The target was a bacterial YhcH/YjgK/YiaL family protein: MISGNIHNLGNIRQWLPAPLQEALDCLLTVDFAALRTGRHELRGDDIFFQVIDLTTKPADENRPEVHRNYIDVQFLVHGSERIGFATDDGTNIVAQDLLKERDLLFYQDVRNESWIEMIPGSFAVFFPTDVHRPACMLDAPTPIRKVVVKVKLAQL

The starting design was a helical minibinder of 92 residues: SLVRELLAAVNLLTGEQFAQLSEAVYKADPELFADFAEGTVNQLDQIEYYNEKVVTDEKAIYRVAKLIRKIGEDELADFLIDLQKKAKKENQ

Modelled complex:
Amino acid sequence: MISGNIHNLGNIRQWLPAPLQEALDCLLTVDFAALRTGRHELRGDDIFFQVIDLTTKPADENRPEVHRNYIDVQFLVHGSERIGFATDDGTNIVAQDLLKERDLLFYQDVRNESWIEMIPGSFAVFFPTDVHRPACMLDAPTPIRKVVVKVKLAQL
Amino acid sequence: SLVRELLAAVNLLTGEQFAQLSEAVYKADPELFADFAEGTVNQLDQIEYYNEKVVTDEKAIYRVAKLIRKIGEDELADFLIDLQKKAKKENQ
């Protein structure tokens, strides 16, 4: 997992593969506040992003998840959230297997979960081995706009 | 904006509440409803954000699909119904 703020990248960008650089450049240049919700393509299925409006919920109402074929670059436009994360150690019990249908596994729970607090401009990169629990509230349910850039792993 | 506030609320609703909200929006402002319906359908296709109580509620989804057809968006209505069927299979 890699986290940062899009307005203060330091050297992060130059240390990343070109497709992840493209995703960070998208976060810096696109006016997401002006876009409608849903899917937007940068390079077809190879790189696309989703604009999402939702209200955050208690962490125990959100499921920990992984993707096998895509890297998530999650970005907060408005509001606040926290995202739980843990390294996938191969011991988690699968709650729902949607890999074929949606490139998605939900786990029942995760061990050694850590938390990142997200503010507008925050981003987090989740690789296939990073379990993540997005859209969790900090203190109270909060309306947010978030963006998820999907980068196909084969593009690396 | 008002459509964004409505969209952000959907993940908290029951199926009945979603149908009632959709009907109220449709009656008040059909153009706002068109934007709300498109945004909702796009988010219900995003499983990290779908509200299981909403997308699996066949009765509620068919009520909203009927409103979508009334504004001439038959393809969007069909897609919403397909999402309900897909979600039902995925939760079996």
């Amino acid at each position: 997992m890699i986290s940062g703020n899009i307005h203060n990248l330091g050297n992060i960008r130059q240390w990343l593969p070109a497709p992840l650089q493209e995703a960070l450049d998208c976060l810096l240049t696109v006016d997401f506040a002006a876009l409608r919700t849903g899917r937007h393509e940068l390079r077809g299925d190879d790189i696309f992003f989703q604009v999402i409006d939702l209200t955050t919920k208690p962490a125990d109402e959100n499921r920990p998840e992984v993707h096998r074929n895509y890297i998530d670059v999650q970005f907060l436009v408005h509001g606040s959230e926290r995202i739980g994360f843990a390294t996938d150690d191969g011991t988690n019990i699968v709650a729902q297997d949607l890999l074929k249908e949606r490139d998605l596994l939900f786990y029942q729970d995760v061990r050694n979960e850590s938390w990142i607090e997200m503010i507008p401009g925050s981003f987090a990169v989740f690789f296939p081995t990073d379990v993540h629990r997005p859209a969790c509230m900090l203190d109270a349910p909060t309306p947010i706009r978030k963006v998820v850039v999907k980068v196909k792993l084969a593009q690396l | 904006s008002l459509v964004r506030e409505l969209l952000a609320a959907v993940n908290l609703l029951t199926g009945e509440q979603f149908a009632q909200l959709s009907e109220a929006v449709y009656k008040a402002d059909p153009e706002l409803f068109a934007d709300f319906a498109e945004g909702t359908v796009n988010q219900l296709d995003q499983i990290e954000y779908y509200n299981e109580k909403v997308v699996t509620d066949e009765k509620a989804i068919y009520r909203v699909a009927k409103l979508i057809r009334k504004i001439g968006e038959d393809e969007l209505a069909d897609f919403l119904i397909d999402l309900q069927k897909k979600a039902k299979k995925e939760n079996q």

The site centred on the target's strand from Gln50 to Thr55, which offered exposed backbone for hydrogen bonding and the nonpolar side chains of Ile52 and Leu54. The binder's first and third helices lay against this strand, and the third also reached the target's loop at Thr37. Acidic residues on the third and sixth helices paired with target Arg102. Every structure and every effect on binding described here was computed, not measured.

Each step swapped binder residues in the baseline, the best design so far, which at first was the starting design.

## Step 1: Arg4, Asn11 and Glu48

Glutamine in place of Arg4, aspartate in place of Asn11 and leucine in place of Glu48 were predicted to impair binding severely. Gln4 kept the hydrogen bond to target Ala33, and Asp11 gained a salt bridge to target Lys57. However, Leu48 gave up the salt bridge to target Lys150, and binder Ala8 lost its backbone-to-backbone bond with target Thr55. These losses may have outweighed the new charge pair.

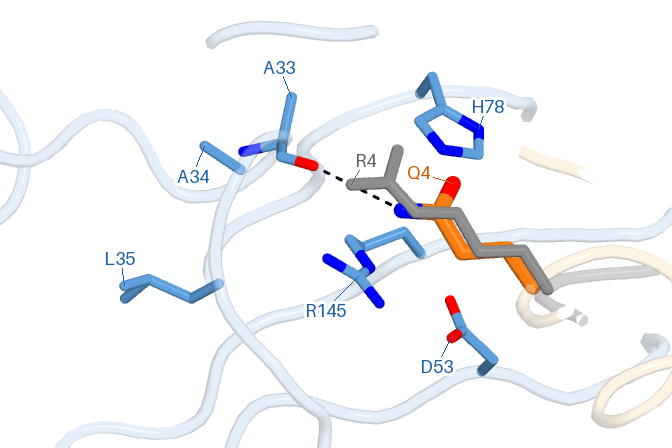
Glutamine (new, orange) in place of Arg4 (old, gray), with target residues including Ala33, Asp53 and Arg145 in blue. Throughout, dashed lines are the polar contacts of just the one model drawn; the text follows the consensus of the predictions, so the two can differ.

## Step 2: Leu7, Leu12 and Glu90

With tyrosine in place of both Leu7 and Leu12, and aspartate in place of Glu90, predicted binding fell sharply. Tyr7 rested against target Thr37 and Asp53, Tyr12 reached target Pro141, and the shorter Asp90 still paired with target Arg102. Binder Asp45 lost a backbone hydrogen bond to that arginine, but the contacts hardly explained so large a fall.

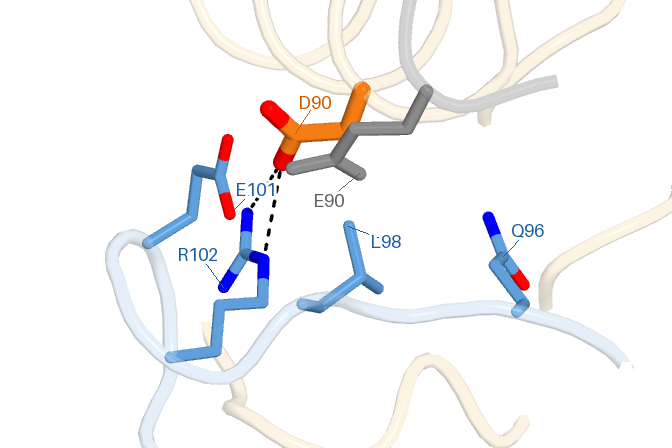
Aspartate in place of Glu90, beside target Gln96, Leu98 and Arg102.

## Step 3: Ala8 and Lys86

Methionine in place of Ala8 and tyrosine in place of Lys86 greatly impaired modelled binding. Met8 touched target Pro143 instead of Leu54. Tyr86 removed a positive charge near target Arg102 and lay against it and Leu98, but binder Glu90 lost its salt bridge to the former and its packing on the latter. The ring may have displaced a useful interaction.

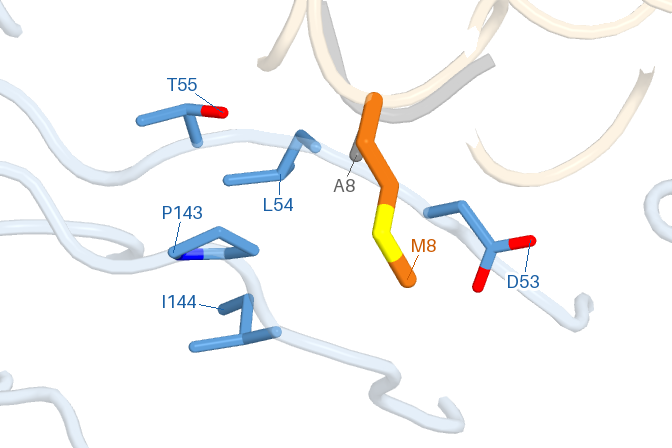
Methionine in place of Ala8, with target Asp53, Leu54, Thr55 and Pro143.

## Step 4: Gln46 and Tyr49

Leucine in place of Gln46 and glutamate in place of Tyr49 were predicted to impair binding heavily, and the binder could not be placed reliably. Gln46 had hydrogen-bonded to target Gln50, while Tyr49 had covered target Ile52 and Leu54. Burying a carboxylate against such nonpolar groups is costly, which made Glu49 a plausible cause.

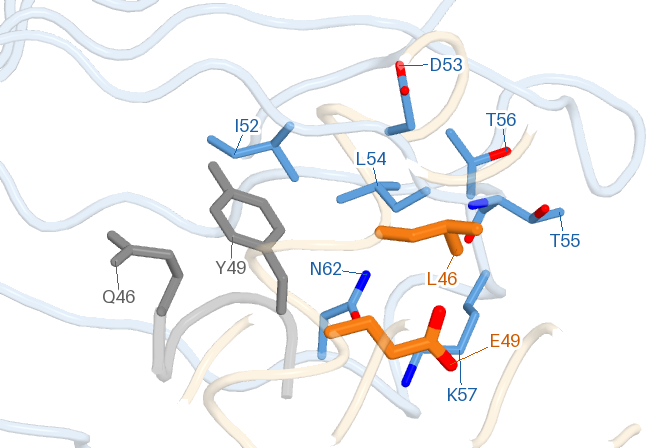
Glutamate in place of Tyr49 and leucine in place of Gln46, overlaid on the baseline pose near target Ile52 and Leu54.

## Step 5: Arg4 and Gly39

Isoleucine in place of Arg4, together with asparagine in place of Gly39, impaired predicted binding. Arg4 had bonded to the backbone of target Ala33 and lain along target Arg145, whereas Ile4 made no lasting contact. Asn39 gained packing on target Arg36 and hydrogen bonds with target Thr37, so the loss at one position may have masked a gain at the other.

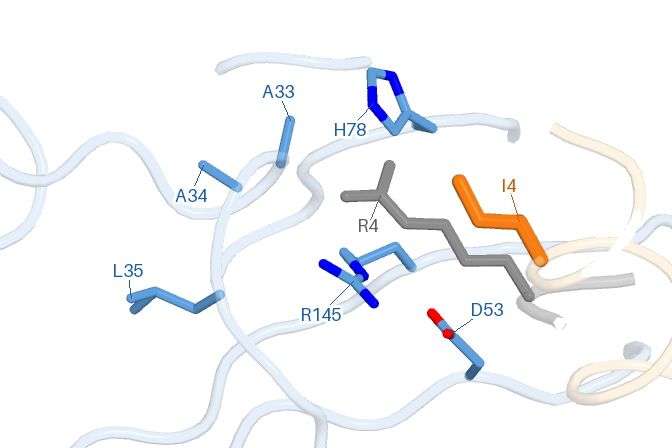
Isoleucine in place of Arg4, with target Ala33, Asp53 and Arg145.

## Step 6: Leu7 and Gln43

Lysine in place of Leu7 and threonine in place of Gln43 brought a large drop in predicted binding, leaving no dependable model of the complex. Leu7 had only grazed the target, but Gln43 had hydrogen-bonded to the backbone of target Asp53. Threonine was probably too short to do the same, and its branching suits a helix less well.

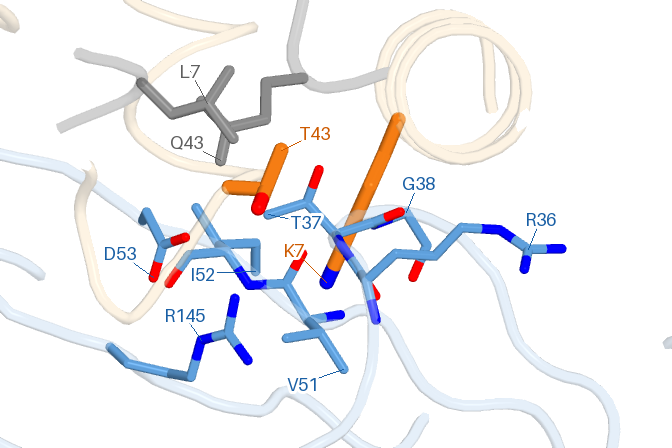
Threonine in place of Gln43 and lysine in place of Leu7, overlaid on the baseline pose near target Thr37 and Asp53.

## Step 7: Leu7, Gly39 and Tyr49

Glycine in place of Leu7, serine in place of Gly39 and phenylalanine in place of Tyr49 left predicted binding essentially unchanged, so the baseline stood. Phe49 kept a ring on target Ile52 and Leu54 and reached Pro134 and Ala135, while the backbone of Ser39 bonded to target Thr37. Neither the tyrosine hydroxyl nor the Leu7 side chain seemed essential, although opposing effects could have cancelled.

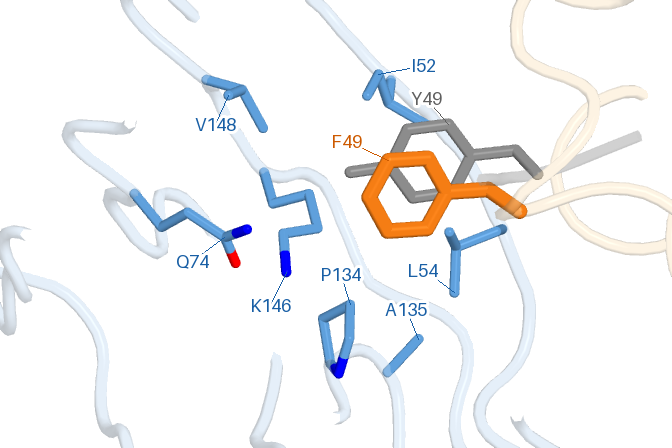
Phenylalanine in place of Tyr49, among target Ile52, Leu54, Pro134 and Ala135.

## Step 8: Gln43 and Ile47

Methionine in place of Gln43 and leucine in place of Ile47 were predicted to impair binding greatly, and the binder's position became uncertain. Methionine has about the reach of glutamine but lacks the amide that bonded to target Asp53. Leucine might also have fitted differently where Ile47 had met target Arg102 and Leu104.

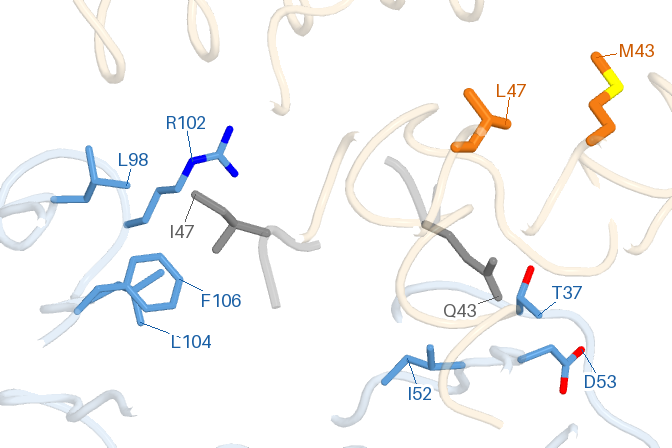
Leucine in place of Ile47 and methionine in place of Gln43, overlaid on the baseline pose with target Asp53, Arg102 and Leu104.

## Step 9: Ala8 and Asn91

With asparagine in place of Ala8 and leucine in place of Asn91, computed binding was much poorer, and no trustworthy arrangement emerged. Asn91 had merely brushed target Gln96. Ala8 had sat close enough for its backbone to bond with target Thr55, an approach that a larger side chain might obstruct.

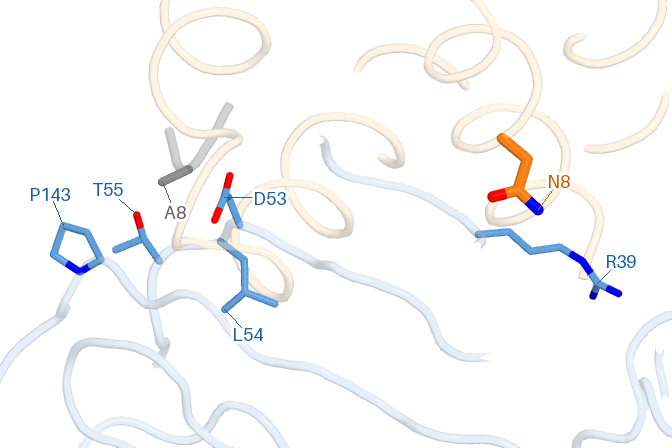
Asparagine in place of Ala8, overlaid on the baseline pose beside target Asp53, Leu54 and Thr55.

## Step 10: Leu7 and Ala8

Lysine in place of Leu7 and methionine in place of Ala8 severely impaired predicted binding. The new contacts could not be read with confidence. Both swaps had already appeared in poorly rated variants, so either crowding at position 8 or the new charge at position 7 could have contributed.

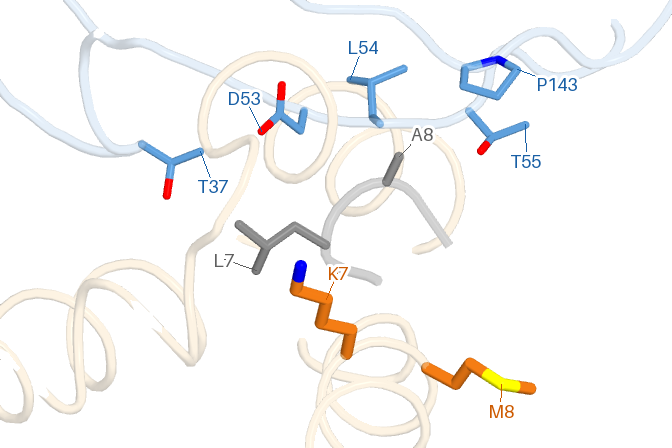
Methionine in place of Ala8 and lysine in place of Leu7, overlaid on the baseline pose with target Thr37, Asp53 and Thr55.

## Step 11: Asn11 and Asn42

Isoleucine in place of Asn11 and histidine in place of Asn42 were predicted to impair binding sharply, with no convincing placement of the binder. Asn42 had made only glancing contact with target Thr37 and Gly38. Asn11 had hydrogen-bonded to the backbone of target Thr55, something a hydrocarbon side chain cannot do.

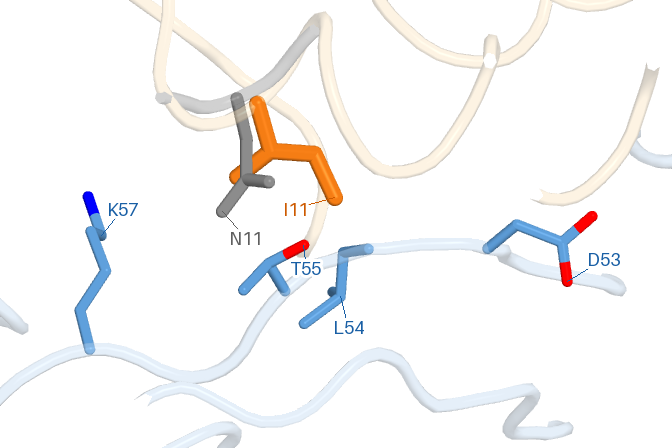
Isoleucine in place of Asn11, overlaid on the baseline pose near target Leu54, Thr55 and Lys57.

## Step 12: Leu12, Asn42 and Glu90

Histidine in place of Leu12, threonine in place of Asn42 and aspartate in place of Glu90 caused a large loss of predicted binding. Leu12 had leaned on target Thr55 and Lys57, and Glu90 had paired with target Arg102. Without a reliable structure for the variant, the cause remained unclear.

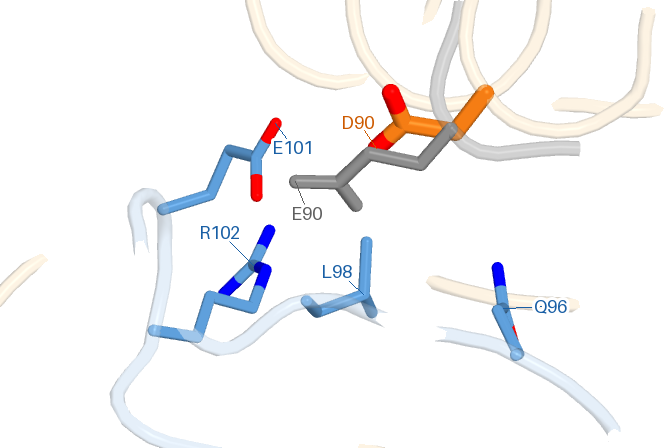
Aspartate in place of Glu90, overlaid on the baseline pose with target Gln96, Leu98 and Arg102.

## Step 13: Gly39 and Glu52

Glutamine in place of Gly39 and proline in place of Glu52 were predicted to improve binding, and both entered the baseline. Where glycine had scarcely reached the loop, Gln39 lay against target Arg36 and hydrogen-bonded with target Thr37 through both backbone and side chain. Binder Asp35 and Glu38 also gained salt bridges to target Arg36. This fuller hold on the loop was the likeliest explanation, and Asn39 had made the same contacts as Gln39 in step 5, where Arg4 was lost. Pro52 had no persistent target contact, but an indirect contribution could not be excluded.

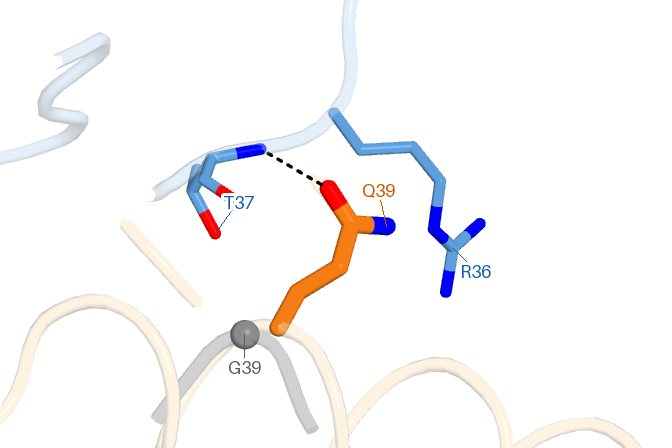
Glutamine in place of Gly39, beside target Arg36 and Thr37.

## Step 14: Leu12, Gln46 and Leu83

Threonine in place of Leu12, with phenylalanine in place of both Gln46 and Leu83, improved predicted binding, and all three were carried forward. Phe46 exchanged a hydrogen bond to target Gln50 for packing across Gln50 and Ile52, plausibly covering more nonpolar surface. Thr12 still touched target Thr55 but not Lys57, and Phe83 made no steady contact with the target.

The binder also shifted. Its Leu7, Ala8 and Gln39 settled against target Asp53, Pro143 and Thr37 respectively, while its Ile47 left target Arg102 and Leu104. The gain could not be assigned to any one swap.

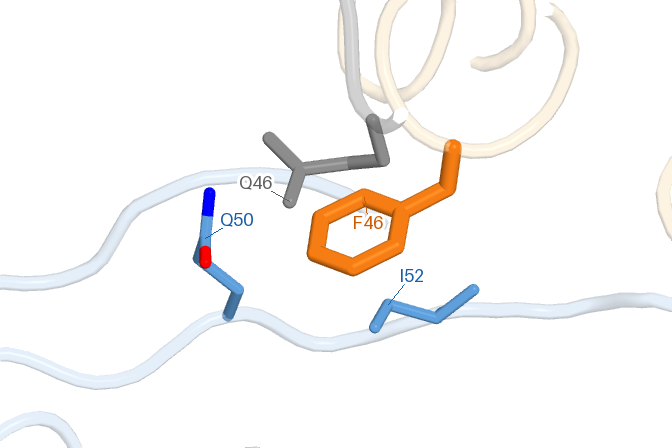
Phenylalanine in place of Gln46, beside target Gln50 and Ile52.

## Step 15: Arg4 and Glu38

Alanine in place of Arg4 and isoleucine in place of Glu38 were predicted to impair binding relative to the new baseline. Ala4 no longer reached target Arg145, and Ile38 touched target Arg36 without the former salt bridge. Removing the like-charge pairing at position 4 apparently did not repay these losses.

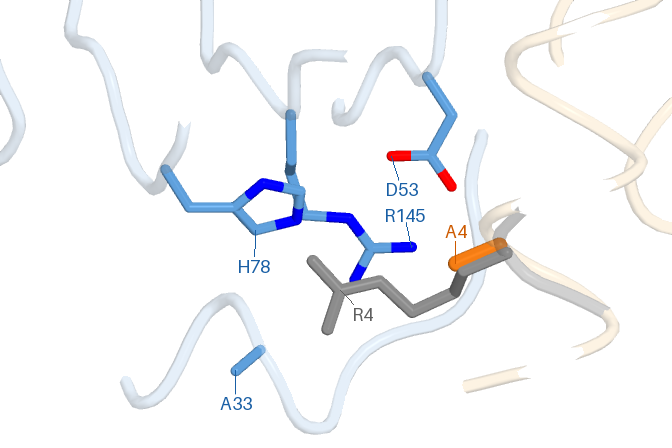
Alanine in place of Arg4, with target Ala33, Asp53 and Arg145.

## Step 16: Asn42 and Glu48

With histidine in place of Asn42 and proline in place of Glu48, modelled binding fell steeply. In this baseline Asn42 bonded to the backbone of target Thr37, and Glu48 formed a salt bridge with target Arg102. His42 lost steady contact, and Pro48 merely rested against the arginine. Besides removing polar links, the swaps may have strained the third helix through the proline.

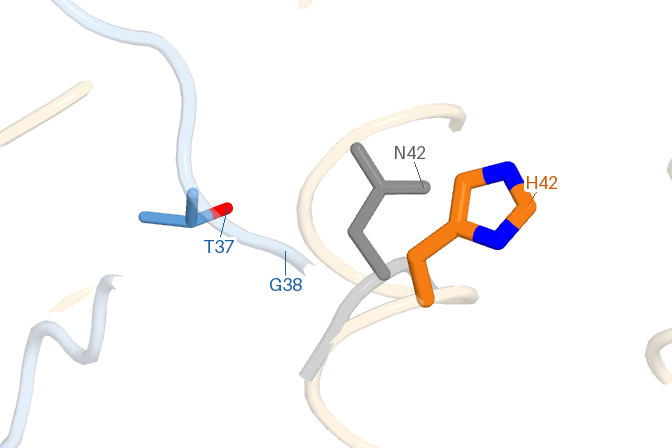
Histidine in place of Asn42, with target Thr37 and Gly38.

## Step 17: Asp35, Gln39 and Phe83

Histidine in place of Asp35, lysine in place of Gln39 and asparagine in place of Phe83 greatly impaired predicted binding and left the complex poorly defined. The swaps removed an acidic partner of target Arg36 and put a positive charge beside it, probably an unfavorable combination. Polar Asn83 might also have disturbed the binder's own packing.

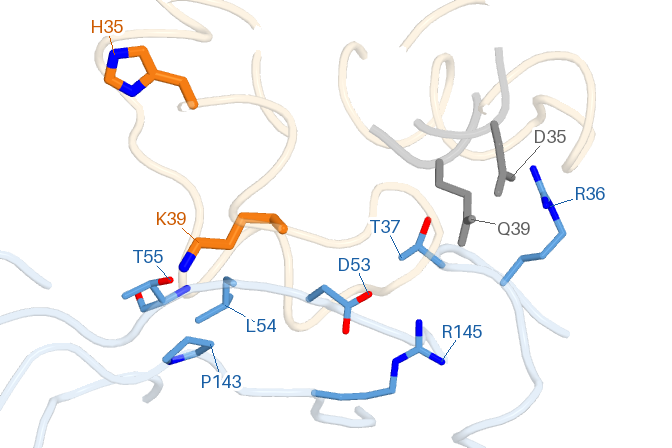
Lysine in place of Gln39 and histidine in place of Asp35, overlaid on the baseline pose with target Arg36 and Thr37.

## Step 18: Asn11, Gln43 and Asn91

Aspartate in place of Asn11, leucine in place of Gln43 and serine in place of Asn91 were predicted to impair binding severely, and no secure placement was found. The amides of Asn11 and Gln43 had bonded to the target's backbone at Thr55 and Asp53. Neither leucine nor charged aspartate offers a side-chain hydrogen bond donor, which may have weakened the hold on the strand, although Asp11 had kept a bond there in step 1.

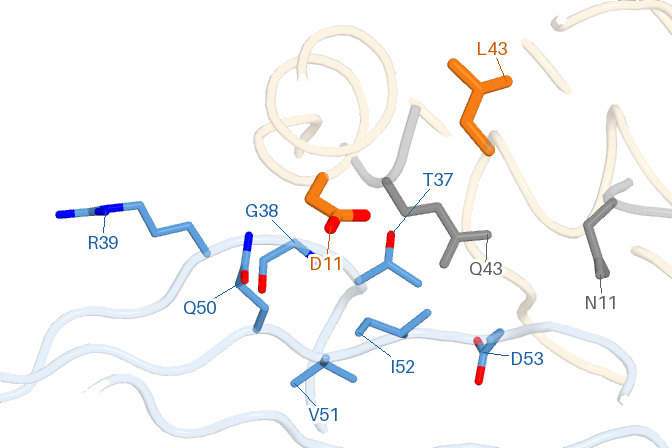
Leucine in place of Gln43 and aspartate in place of Asn11, overlaid on the baseline pose with target Thr37, Ile52 and Asp53.

## The final design and what the target favored

The best design came from step 14: SLVRELLAAVNTLTGEQFAQLSEAVYKADPELFADFAEQTVNQLDFIEYYNPKVVTDEKAIYRVAKLIRKIGEDELADFLIDFQKKAKKENQ

It carried Thr12, Gln39, Phe46, Pro52 and Phe83, and was predicted to bind far better than the starting design, through a confidently modelled interface.

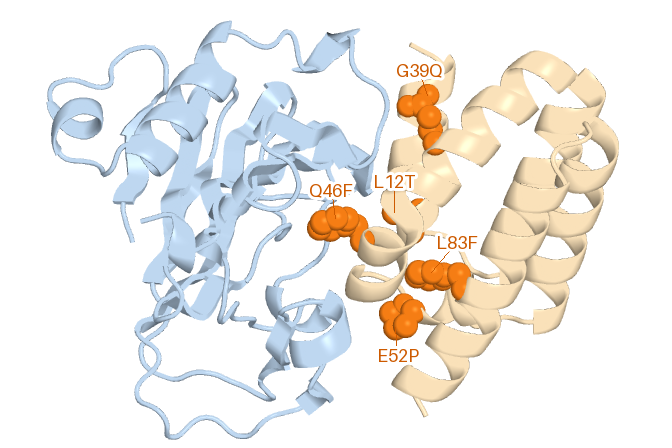
The final complex, with the target in pale blue, the binder in pale orange and the side chains that differ from the start as orange spheres.

Along the target's strand, the predictions favored a small residue, alanine, at binder position 8, and amides at 11 and 43 to bond with exposed backbone. At the target's Arg36 and Thr37, they favored acids at binder positions 35 and 38 and neutral amides at 39 and 42.

Aromatic rings supplied much of the packing. In the final model, binder Phe46 covered target Gln50 and Ile52, binder Tyr49 had moved to target Arg102, Leu104 and Phe106, and binder Tyr50 lay on target Leu54, Asn62 and Ala135. Binder Glu48 and Glu90 complemented target Arg102, and the long side chain of binder Arg4 lay against target Arg145 despite their like charges.

The predictions disfavored variants with more bulk at binder position 8, a shorter residue at 4, lost amides at 11, 42 or 43, proline at 48, an acid at 49, or a positive charge facing target Arg36. Because swaps always came in groups, each of these preferences remained an inference.